Shaping a minibinder to the surface of a protein kinase

How does a small protein hold on to a surface where greasy side chains lie among charged and polar ones? Covering the greasy parts is favorable, but polar groups that lose their water need new hydrogen-bond partners. That is the problem posed by this site on a non-specific serine/threonine protein kinase.

The target sequence, which may be one domain of the protein: MLGKLKDMFGSMKPSGASQSGGATRRSRVNLQRRFTLVALTGQGSMSRVHRAVDNQTGRVVCLKIQIPEKNEAAAARSAKTTRPPEGEISSQVIHPHVVKTFDYGQSTKGEHFLSMEFIEGVSLRYVRESHSANLGEKLELLAQAAEGLAAVHAHGFIHHDIGPQNFLVDRDQRVKLIDFGLAVPNTPLFNRPGNRTGTLQYMAPELIRREATDERLDIFSFGALAFELLTDRLPYDAGHNNSMAMLLQRINTDPLDPAVANPRLPSELTDLMRKLIARRKADRWPSMANLAEAFRSITVGAAV

The starting minibinder, 76 residues long: MDFRVNAIRFKSGKLHVAVEVPEEDAEEALEKLRKRYGKEKVRVLDSRGGNKIFQLYVDSDDPDEIIEEVKKLLES

Predicted structure:
């Protein structure tokens, strides 16, 4: 018997969403009344992700619940670099290749919640590991992913966690960027030295060096994702997931050359890949805005 | 058990069905899948995190039928 799910289907009480004194998004929500949880689909130390039904709309949704910080000292340190809640960021980015946010707020228990479209699909990680796509299909997936990230940057945000697990591919081969849990406004406050966040395998060198950042940190991470999808290798992977070795590689060496990693790739693609993963921001591809077109312009011959 | 079942087909051909289960349920799920579809039709993928992913090869034009069949199999 799955006791975890029984707690989710508790009492049926009216939600507190009707409270006066503020905008509708400021009212606390009784999550057990508002949502019927169907399955736990993801779990982290500070959040849980469910497939759920929104009882107000009858819609199947992806419901993310974030547990409030329990340690007062850690909470005080976090408050000094205040960033908007995830749902406040994600709801501002409306684009076909970015997951749609339906609602966000706080529960009656003080948890931040986020209701999003539920995407029936597989990650770009699955696409690579299953070897399910040819080169032309991979380039179109990368182009769509780039459009999604370009929309995030155009709305003034940095995602900070670009990697293959955060792009879903639905049955119509539509790509959607997900998980704004580490996203921040692209402002001097959030770009100052010392903000090191993200997934180590895809992390830009300037983050590791604790240098000032801008949206080009996401361009590097996207380049590492693309490199991996196209070559089955990471640009800085000595065959181990040793975090110290990966950090030292990132700051001390050049990336693996994409033409070496996969000699079958067209030279215009490997030239693009080198620009995406350039160690110095100044040498890196300058913007997500034109990257989708760059991928779609690559000539795919019969050789791949 | 908790699980997700998804399908994708690219122009290049085959229907790929991804079955994702928690690590603690992975051995049971793998046995059920291989018994139903055959060992050669079920590949274990290297996945990080708390879940295991199985690739199921089926020659079908109806992904929803396969997804529902797998759900019934795993719900026991």
């Amino acid at each position: 018997m799955l006791g975890k799910l029984k707690d989710m289907f508790g009492s049926m009480k009216p939600s507190g969403a009707s409270q006066s004194g503020g905008a509708t998004r400021r009212s606390r929500v009784n999550l057990q009344r508002r949502f019927t949880l169907v399955a736990l689909t993801g779990q982290g130390s500070m959040s849980r992700v469910h497939r759920a039904v929104d009882n107000q709309t009858g819609r199947v949704v992806c419901l993310k619940i974030q547990i409030p910080e329990k340690n007062e000292a850690a909470a005080a340190r976090s408050a000094k670099t205040t960033r908007p809640p995830e749902g406040e960021i994600s709801s501002q980015v409306i684009h076909p290749h970015v997951v749609k946010t339906f609602d966000y707020g706080q529960s009656t228990k003080g948890e931040h919640f986020l209701s999003m479209e539920f995407i029936e699909g597989v990650s770009l990680r699955y696409v690579r590991e299953s070897h399910s796509a040819n080169l032309g299909e991979k380039l179109e997936l990368l182009a769509q992913a780039a459009e999604g990230l370009a929309a995030v940057h155009a709305h003034g945000f940095i995602h900070h966690d670009i990697g293959p697990q955060n792009f879903l591919v639905d049955r119509d081969q539509r790509v959607k960027l997900i998980d704004f849990g580490l996203a921040v406004p692209n402002t001097p406050l959030f770009n100052r030295p010392g903000n090191r966040t993200g997934t180590l395998q895809y992390m830009a060198p300037e983050l590791i060096r604790r240098e000032a950042t801008d949206e080009r940190l996401d361009i590097f991470s996207f380049g590492a994702l693309a490199f991996e999808l196209l070559t089955d290798r990471l640009p800085y992977d000595a065959g181990h997931n040793n975090s110290m070795a990966m950090l030292l590689q990132r700051i001390n060496t050049d990336p693996l050359d994409p033409a070496v990693a996969n000699p079958r790739l067209p030279s215009e693609l490997t030239d693009l890949m080198r620009k995406l993963i350039a160690r110095r921001k100044a040498d890196r591809w300058p913007s997500m805005a034109n990257l989708a077109e760059a991928f779609r312009s690559i000539t795919v011959g019969a050789a791949v | 058990m908790d699980f997700r079942v998804n399908a994708i087909r690219f122009k290049s051909g085959k229907l790929h069905v991804a079955v994702e289960v928690p690590e603690e349920d992975a051995e049971e799920a793998l046995e059920k899948l291989r018994k139903r579809y055959g060992k050669e039709k079920v590949r274990v993928l290297d996945s990080r995190g708390g879940n295991k992913i199985f690739q199921l090869y089926v020659d079908s034009d109806d992904p929803d039928e396969i997804i529902e069949e797998v759900k019934k199999l795993l719900e026991s």

All structures and changes in binding here come from computation, not experiment. Each candidate is made from, and compared with, the best design so far, called the parent sequence.

What happens with Q to F at position 55, on the binder's fourth strand, where glutamine rests against target S130?

Result: The substitution is predicted to be very harmful, and no reliable bound arrangement emerges. The ring may be too bulky for this spot.

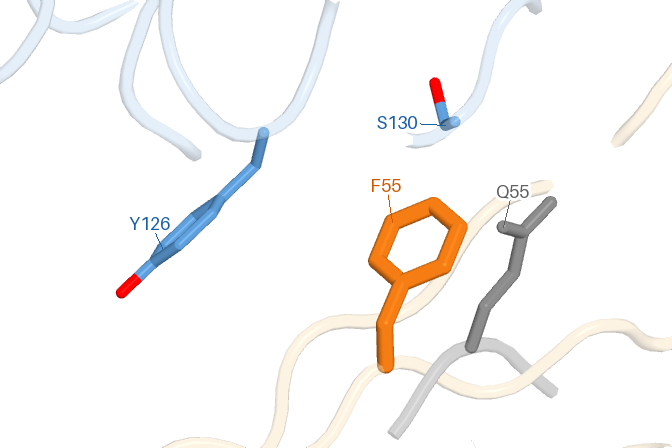
Q to F at position 55, with the old side chain gray, the new one orange, and target Y126 and S130 blue. These views use one predicted model apiece and draw its polar contacts as dashes; the text goes by what most predictions agree on, which may be fewer bonds.

What about F to Y at position 10, I to W at position 53 and Q to Y at position 55? The binder's loop residue F10 nestles among target V127, S132, A133, E137, L141 and Q173, while its I53 and Q55 touch target Y126 and S130, respectively.

Result: This candidate underperforms badly in silico and cannot be placed with confidence. All three side chains grow, so crowding is plausible, but none can be singled out.

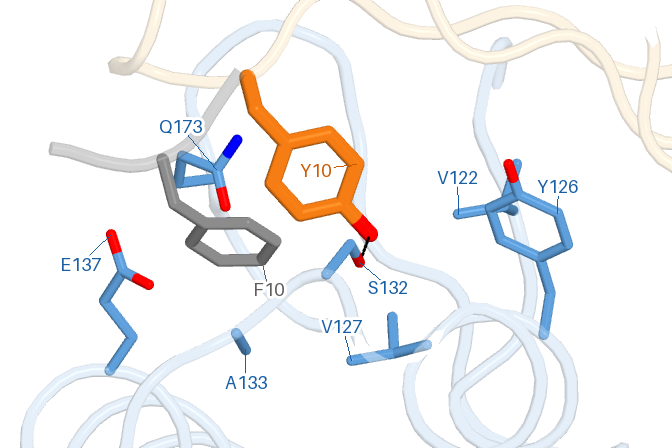
F to Y at position 10, with target residues including V127, A133 and E137.

How does the binder respond to R to Y at position 4, N to H at position 6 and I to E at position 67? On its first strand, R4 touches target T41 and N6 hydrogen-bonds to the backbone of target G121. On its second helix, I67 grazes target R171.

Result: The predicted effect is negative. With no dependable model of the complex, the cause stays open.

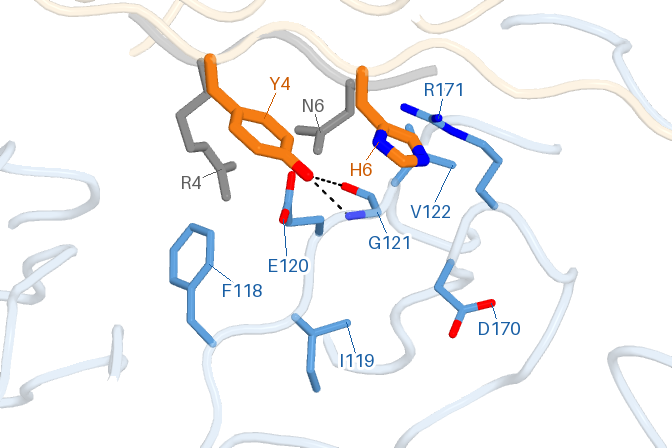
N to H at position 6 and R to Y at position 4, near target E120, G121 and V122.

What does G to S at position 13 do, replacing a loop glycine that has no lasting target contact?

Result: It is predicted to be helpful, and this candidate becomes the parent sequence. The serine touches target S132 and hydrogen-bonds to its backbone. Binder R4 and S12 also gain bonds to the target backbone, at G121 and N134 respectively. A small polar side chain probably helps fasten loop to loop.

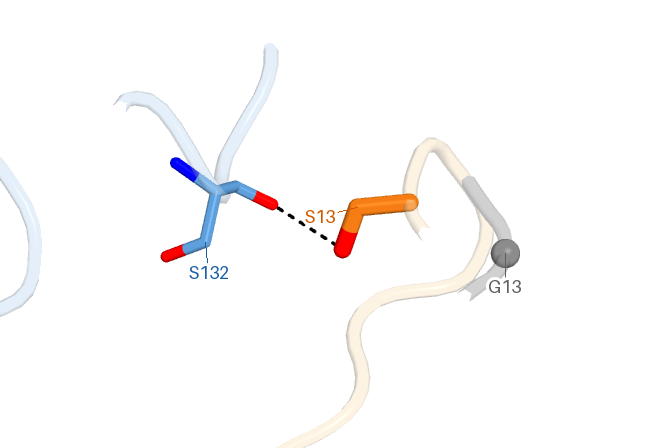
G to S at position 13, beside target S132.

What if the side chain against target S130 is shortened, with Q to N at position 55?

Result: This candidate is expected to be a much stronger binder and takes over as the parent sequence. Asparagine still touches target S130, and now contacts and hydrogen-bonds to target Y126. The backbones of binder V17 and A18 also bond to that tyrosine, although binder R4 loses its new bond and S13 some packing. Removing one methylene group seems to let the sheet settle around the tyrosine.

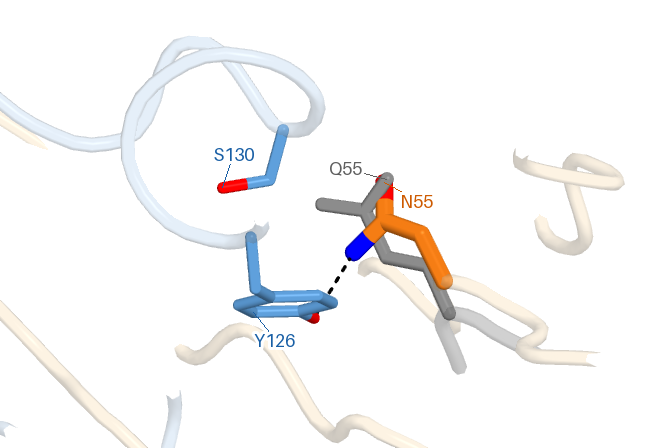
Q to N at position 55, with target Y126 and S130.

Does D to E at position 2 matter, in a binder loop where aspartate has no regular target partner?

Result: Predicted binding is essentially unchanged, and the parent sequence stays. The glutamate only brushes target L40.

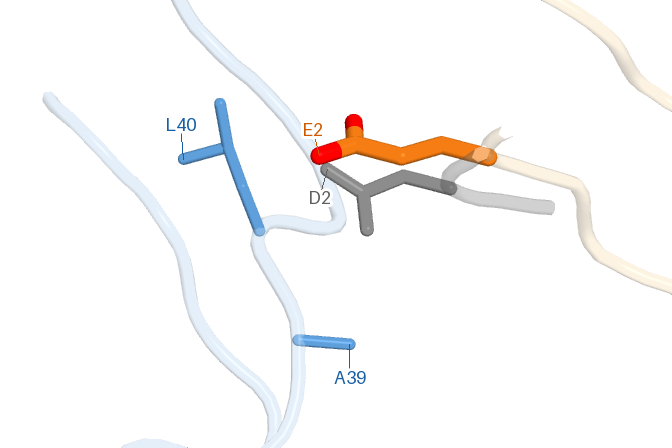
D to E at position 2, near target A39 and L40.

What follows from S to T at position 12, L to F at position 45 and R to K at position 48, all in binder loops? S12 touches target N134 and hydrogen-bonds to target E137, L45 lies against target Y126 and E129, and R48 sits near the similarly charged target R125.

Result: The candidate is predicted to bind far more weakly. Phenylalanine adds contact with target S130, but threonine and lysine only skim the target. The bonds from position 12 to target E137 vanish, as do those from binder V17 and A18 to target Y126. These losses may explain the drop, though no substitution is tested alone.

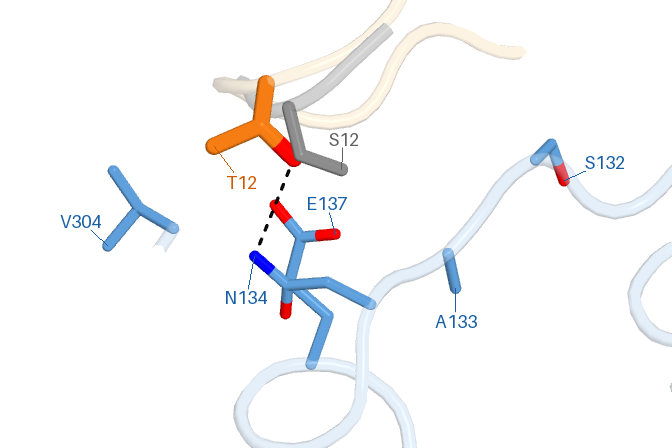
S to T at position 12, with target S132, A133, N134 and E137.

How does A to Q at position 18 fare? This alanine, on the second strand, meets target Y126 through both packing and a backbone hydrogen bond.

Result: It is predicted to be harmless but brings no gain, and is not kept. Glutamine preserves those contacts and reaches target V122, while binder I53 loses touch with target Y126, perhaps an even trade.

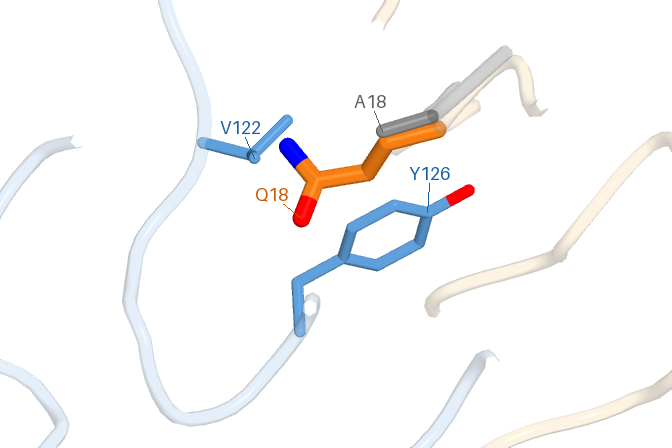
A to Q at position 18, with target V122 and Y126.

What about K to N at position 41, a loop site with no persistent target contact?

Result: The predicted effect is neutral, so the parent sequence stands. Asparagine does not engage the target either.

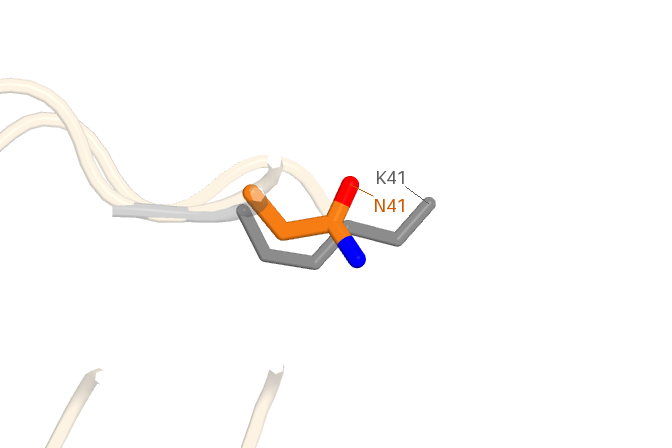
K to N at position 41, with no target residue close enough to show.

What comes of F to L at position 10, V to L at position 17 and D to A at position 46? Binder F10 occupies the patch around target V127 and L141, the V17 backbone bonds to target Y126, and the loop residue D46 lies near another acid, target E129.

Result: A much weaker binder is expected. Binder L10 keeps target A133, E137 and Q173 but misses V127, S132 and L141. Binder L17 retains the backbone bond, and A46 removes the like-charge pairing. Poorer filling at position 10 is a likely cause, though it is not isolated here.

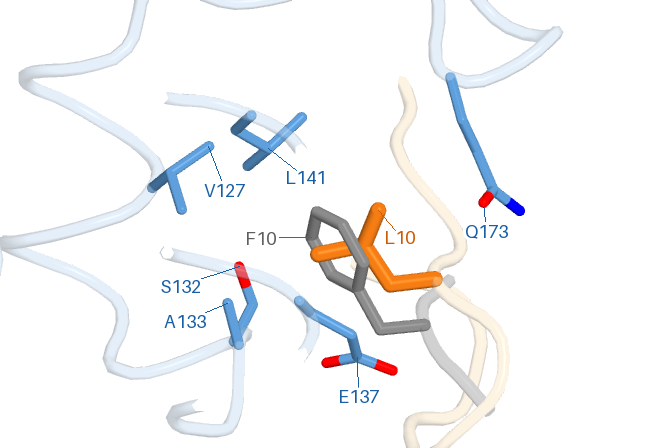
F to L at position 10, with target residues including V127, A133 and L141.

What is the effect of L to H at position 45, where leucine leans on target Y126 and E129?

Result: The candidate underperforms in silico. Histidine touches the same residues, but binder N55 loses contact with target S130. A polar ring may fit here less comfortably than leucine.

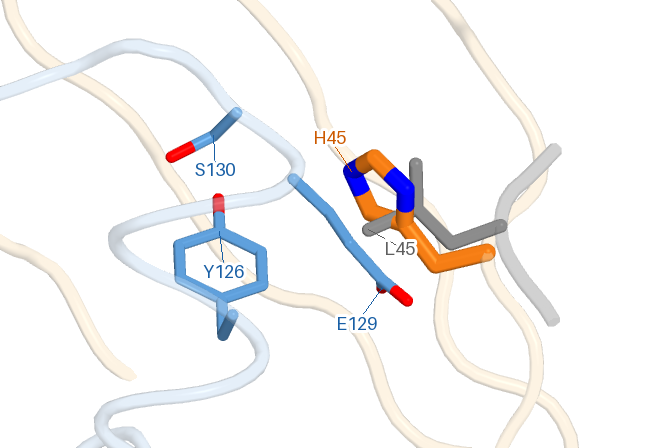
L to H at position 45, with target Y126, E129 and S130.

How do R to K at position 9, N to D at position 55 and D to N at position 25 act together? Binder R9 bonds through its backbone to target Q173, N55 engages target Y126 and S130, and D25, on the first helix, has no stable target contact.

Result: The combination outperforms the parent sequence in silico and replaces it. All three positions keep their contact patterns, while binder S13 regains packing against target S132 and I53 parts from target Y126. These shifts do not clearly explain the gain, and no single substitution earns the credit.

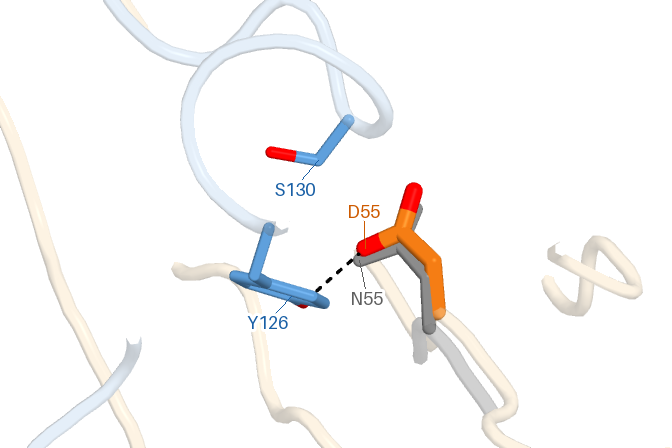
N to D at position 55, with target Y126 and S130.

Does P to A at position 63 make a difference, where the second helix's proline has no consistent target contact?

Result: Predicted binding hardly moves, and proline stays. Alanine makes only glancing contact with target R171.

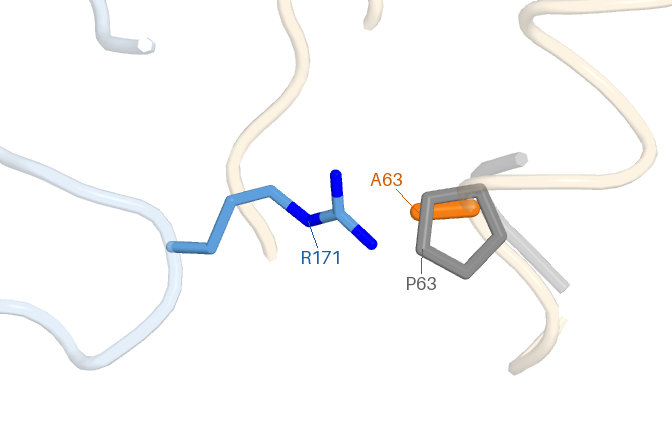
P to A at position 63, near target R171.

What happens with F to V at position 10, replacing the ring that lies among target V127, A133, L141 and their neighbors?

Result: The predicted effect is strongly negative. Valine makes no sustained target contact, and the binder sits differently. It is probably too short to anchor the loop.

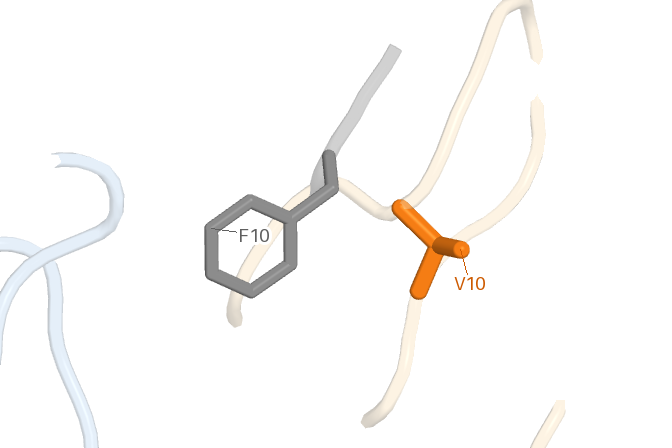
F to V at position 10, with the old binder overlaid on the new pose and no target residue close enough to show.

What about A to Q at position 18, V to I at position 19 and P to A at position 63? Of the original residues, only A18 steadily contacts the target, at Y126.

Result: Together they are predicted to be harmless, without an advantage, and none is carried forward. Binder Q18 again reaches target V122, I19 stays unengaged, and A63 grazes target R171. Binder R4 gains a bond to the backbone of target T41, with no evident net benefit.

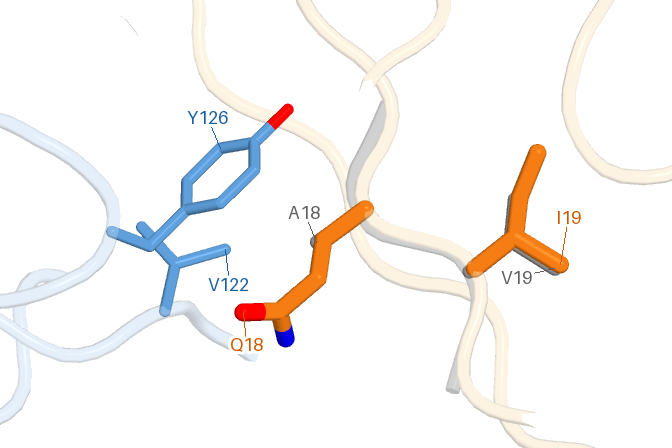
A to Q at position 18 and V to I at position 19, with target V122 and Y126.

How does the binder take N to S at position 6, I to L at position 8 and K to Q at position 9? These residues contact target G121, V122 and Q173, respectively.

Result: It is predicted to bind more weakly. The replacements keep those contacts, but binder S13 and V17 lose their hydrogen bonds to target S132 and Y126. A subtle shift in seating may be responsible.

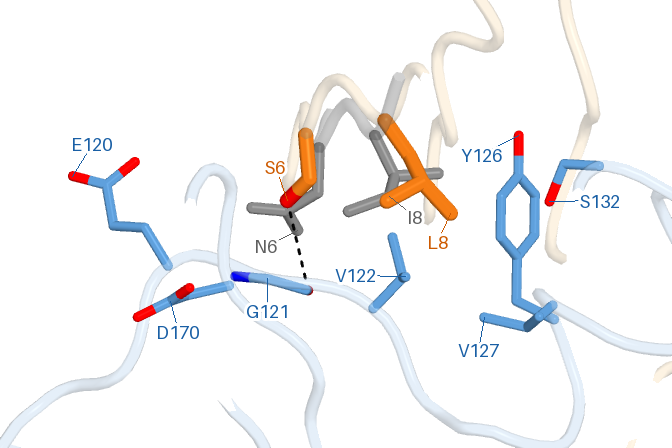
I to L at position 8 and N to S at position 6, with target residues including G121, V122 and Y126.

The best design overall carries R to K at position 9, G to S at position 13, D to N at position 25 and Q to D at position 55, the last by way of asparagine. It has a confidently modelled interface and is predicted to bind much more tightly than the starting design.

Its sequence: MDFRVNAIKFKSSKLHVAVEVPEENAEEALEKLRKRYGKEKVRVLDSRGGNKIFDLYVDSDDPDEIIEEVKKLLES

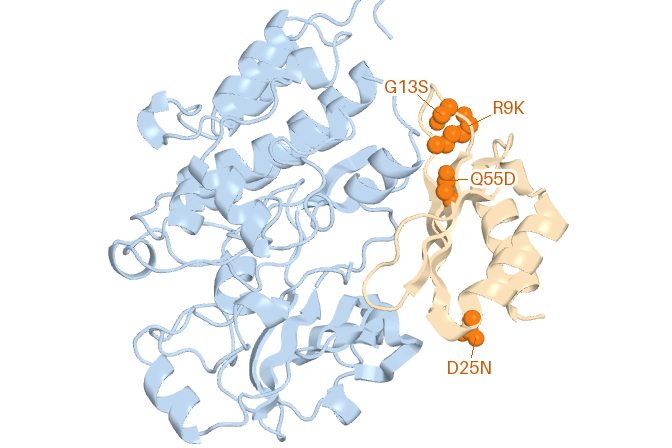
The final complex, with the target pale blue, the binder pale orange, and side chains that differ from the start as orange spheres.

The predictions favor a binder with two main holds on this target. One is phenylalanine at position 10, reaching target V127 and L141, with serines at positions 12 and 13 hydrogen-bonding to target E137 and the nearby loop backbone. The other surrounds target Y126, with a short polar residue, asparagine or aspartate, at position 55, backbone hydrogen bonds from positions 17 and 18, and leucine at position 45.

Binder positions 2, 18, 19, 41 and 63 tolerate the substitutions tried. The predictions argue against small aliphatic residues at position 10, aromatic rings at position 55 and histidine at position 45. Tyrosine at position 10, threonine at position 12 and phenylalanine at position 45 also deserve caution, though each appears only alongside other substitutions.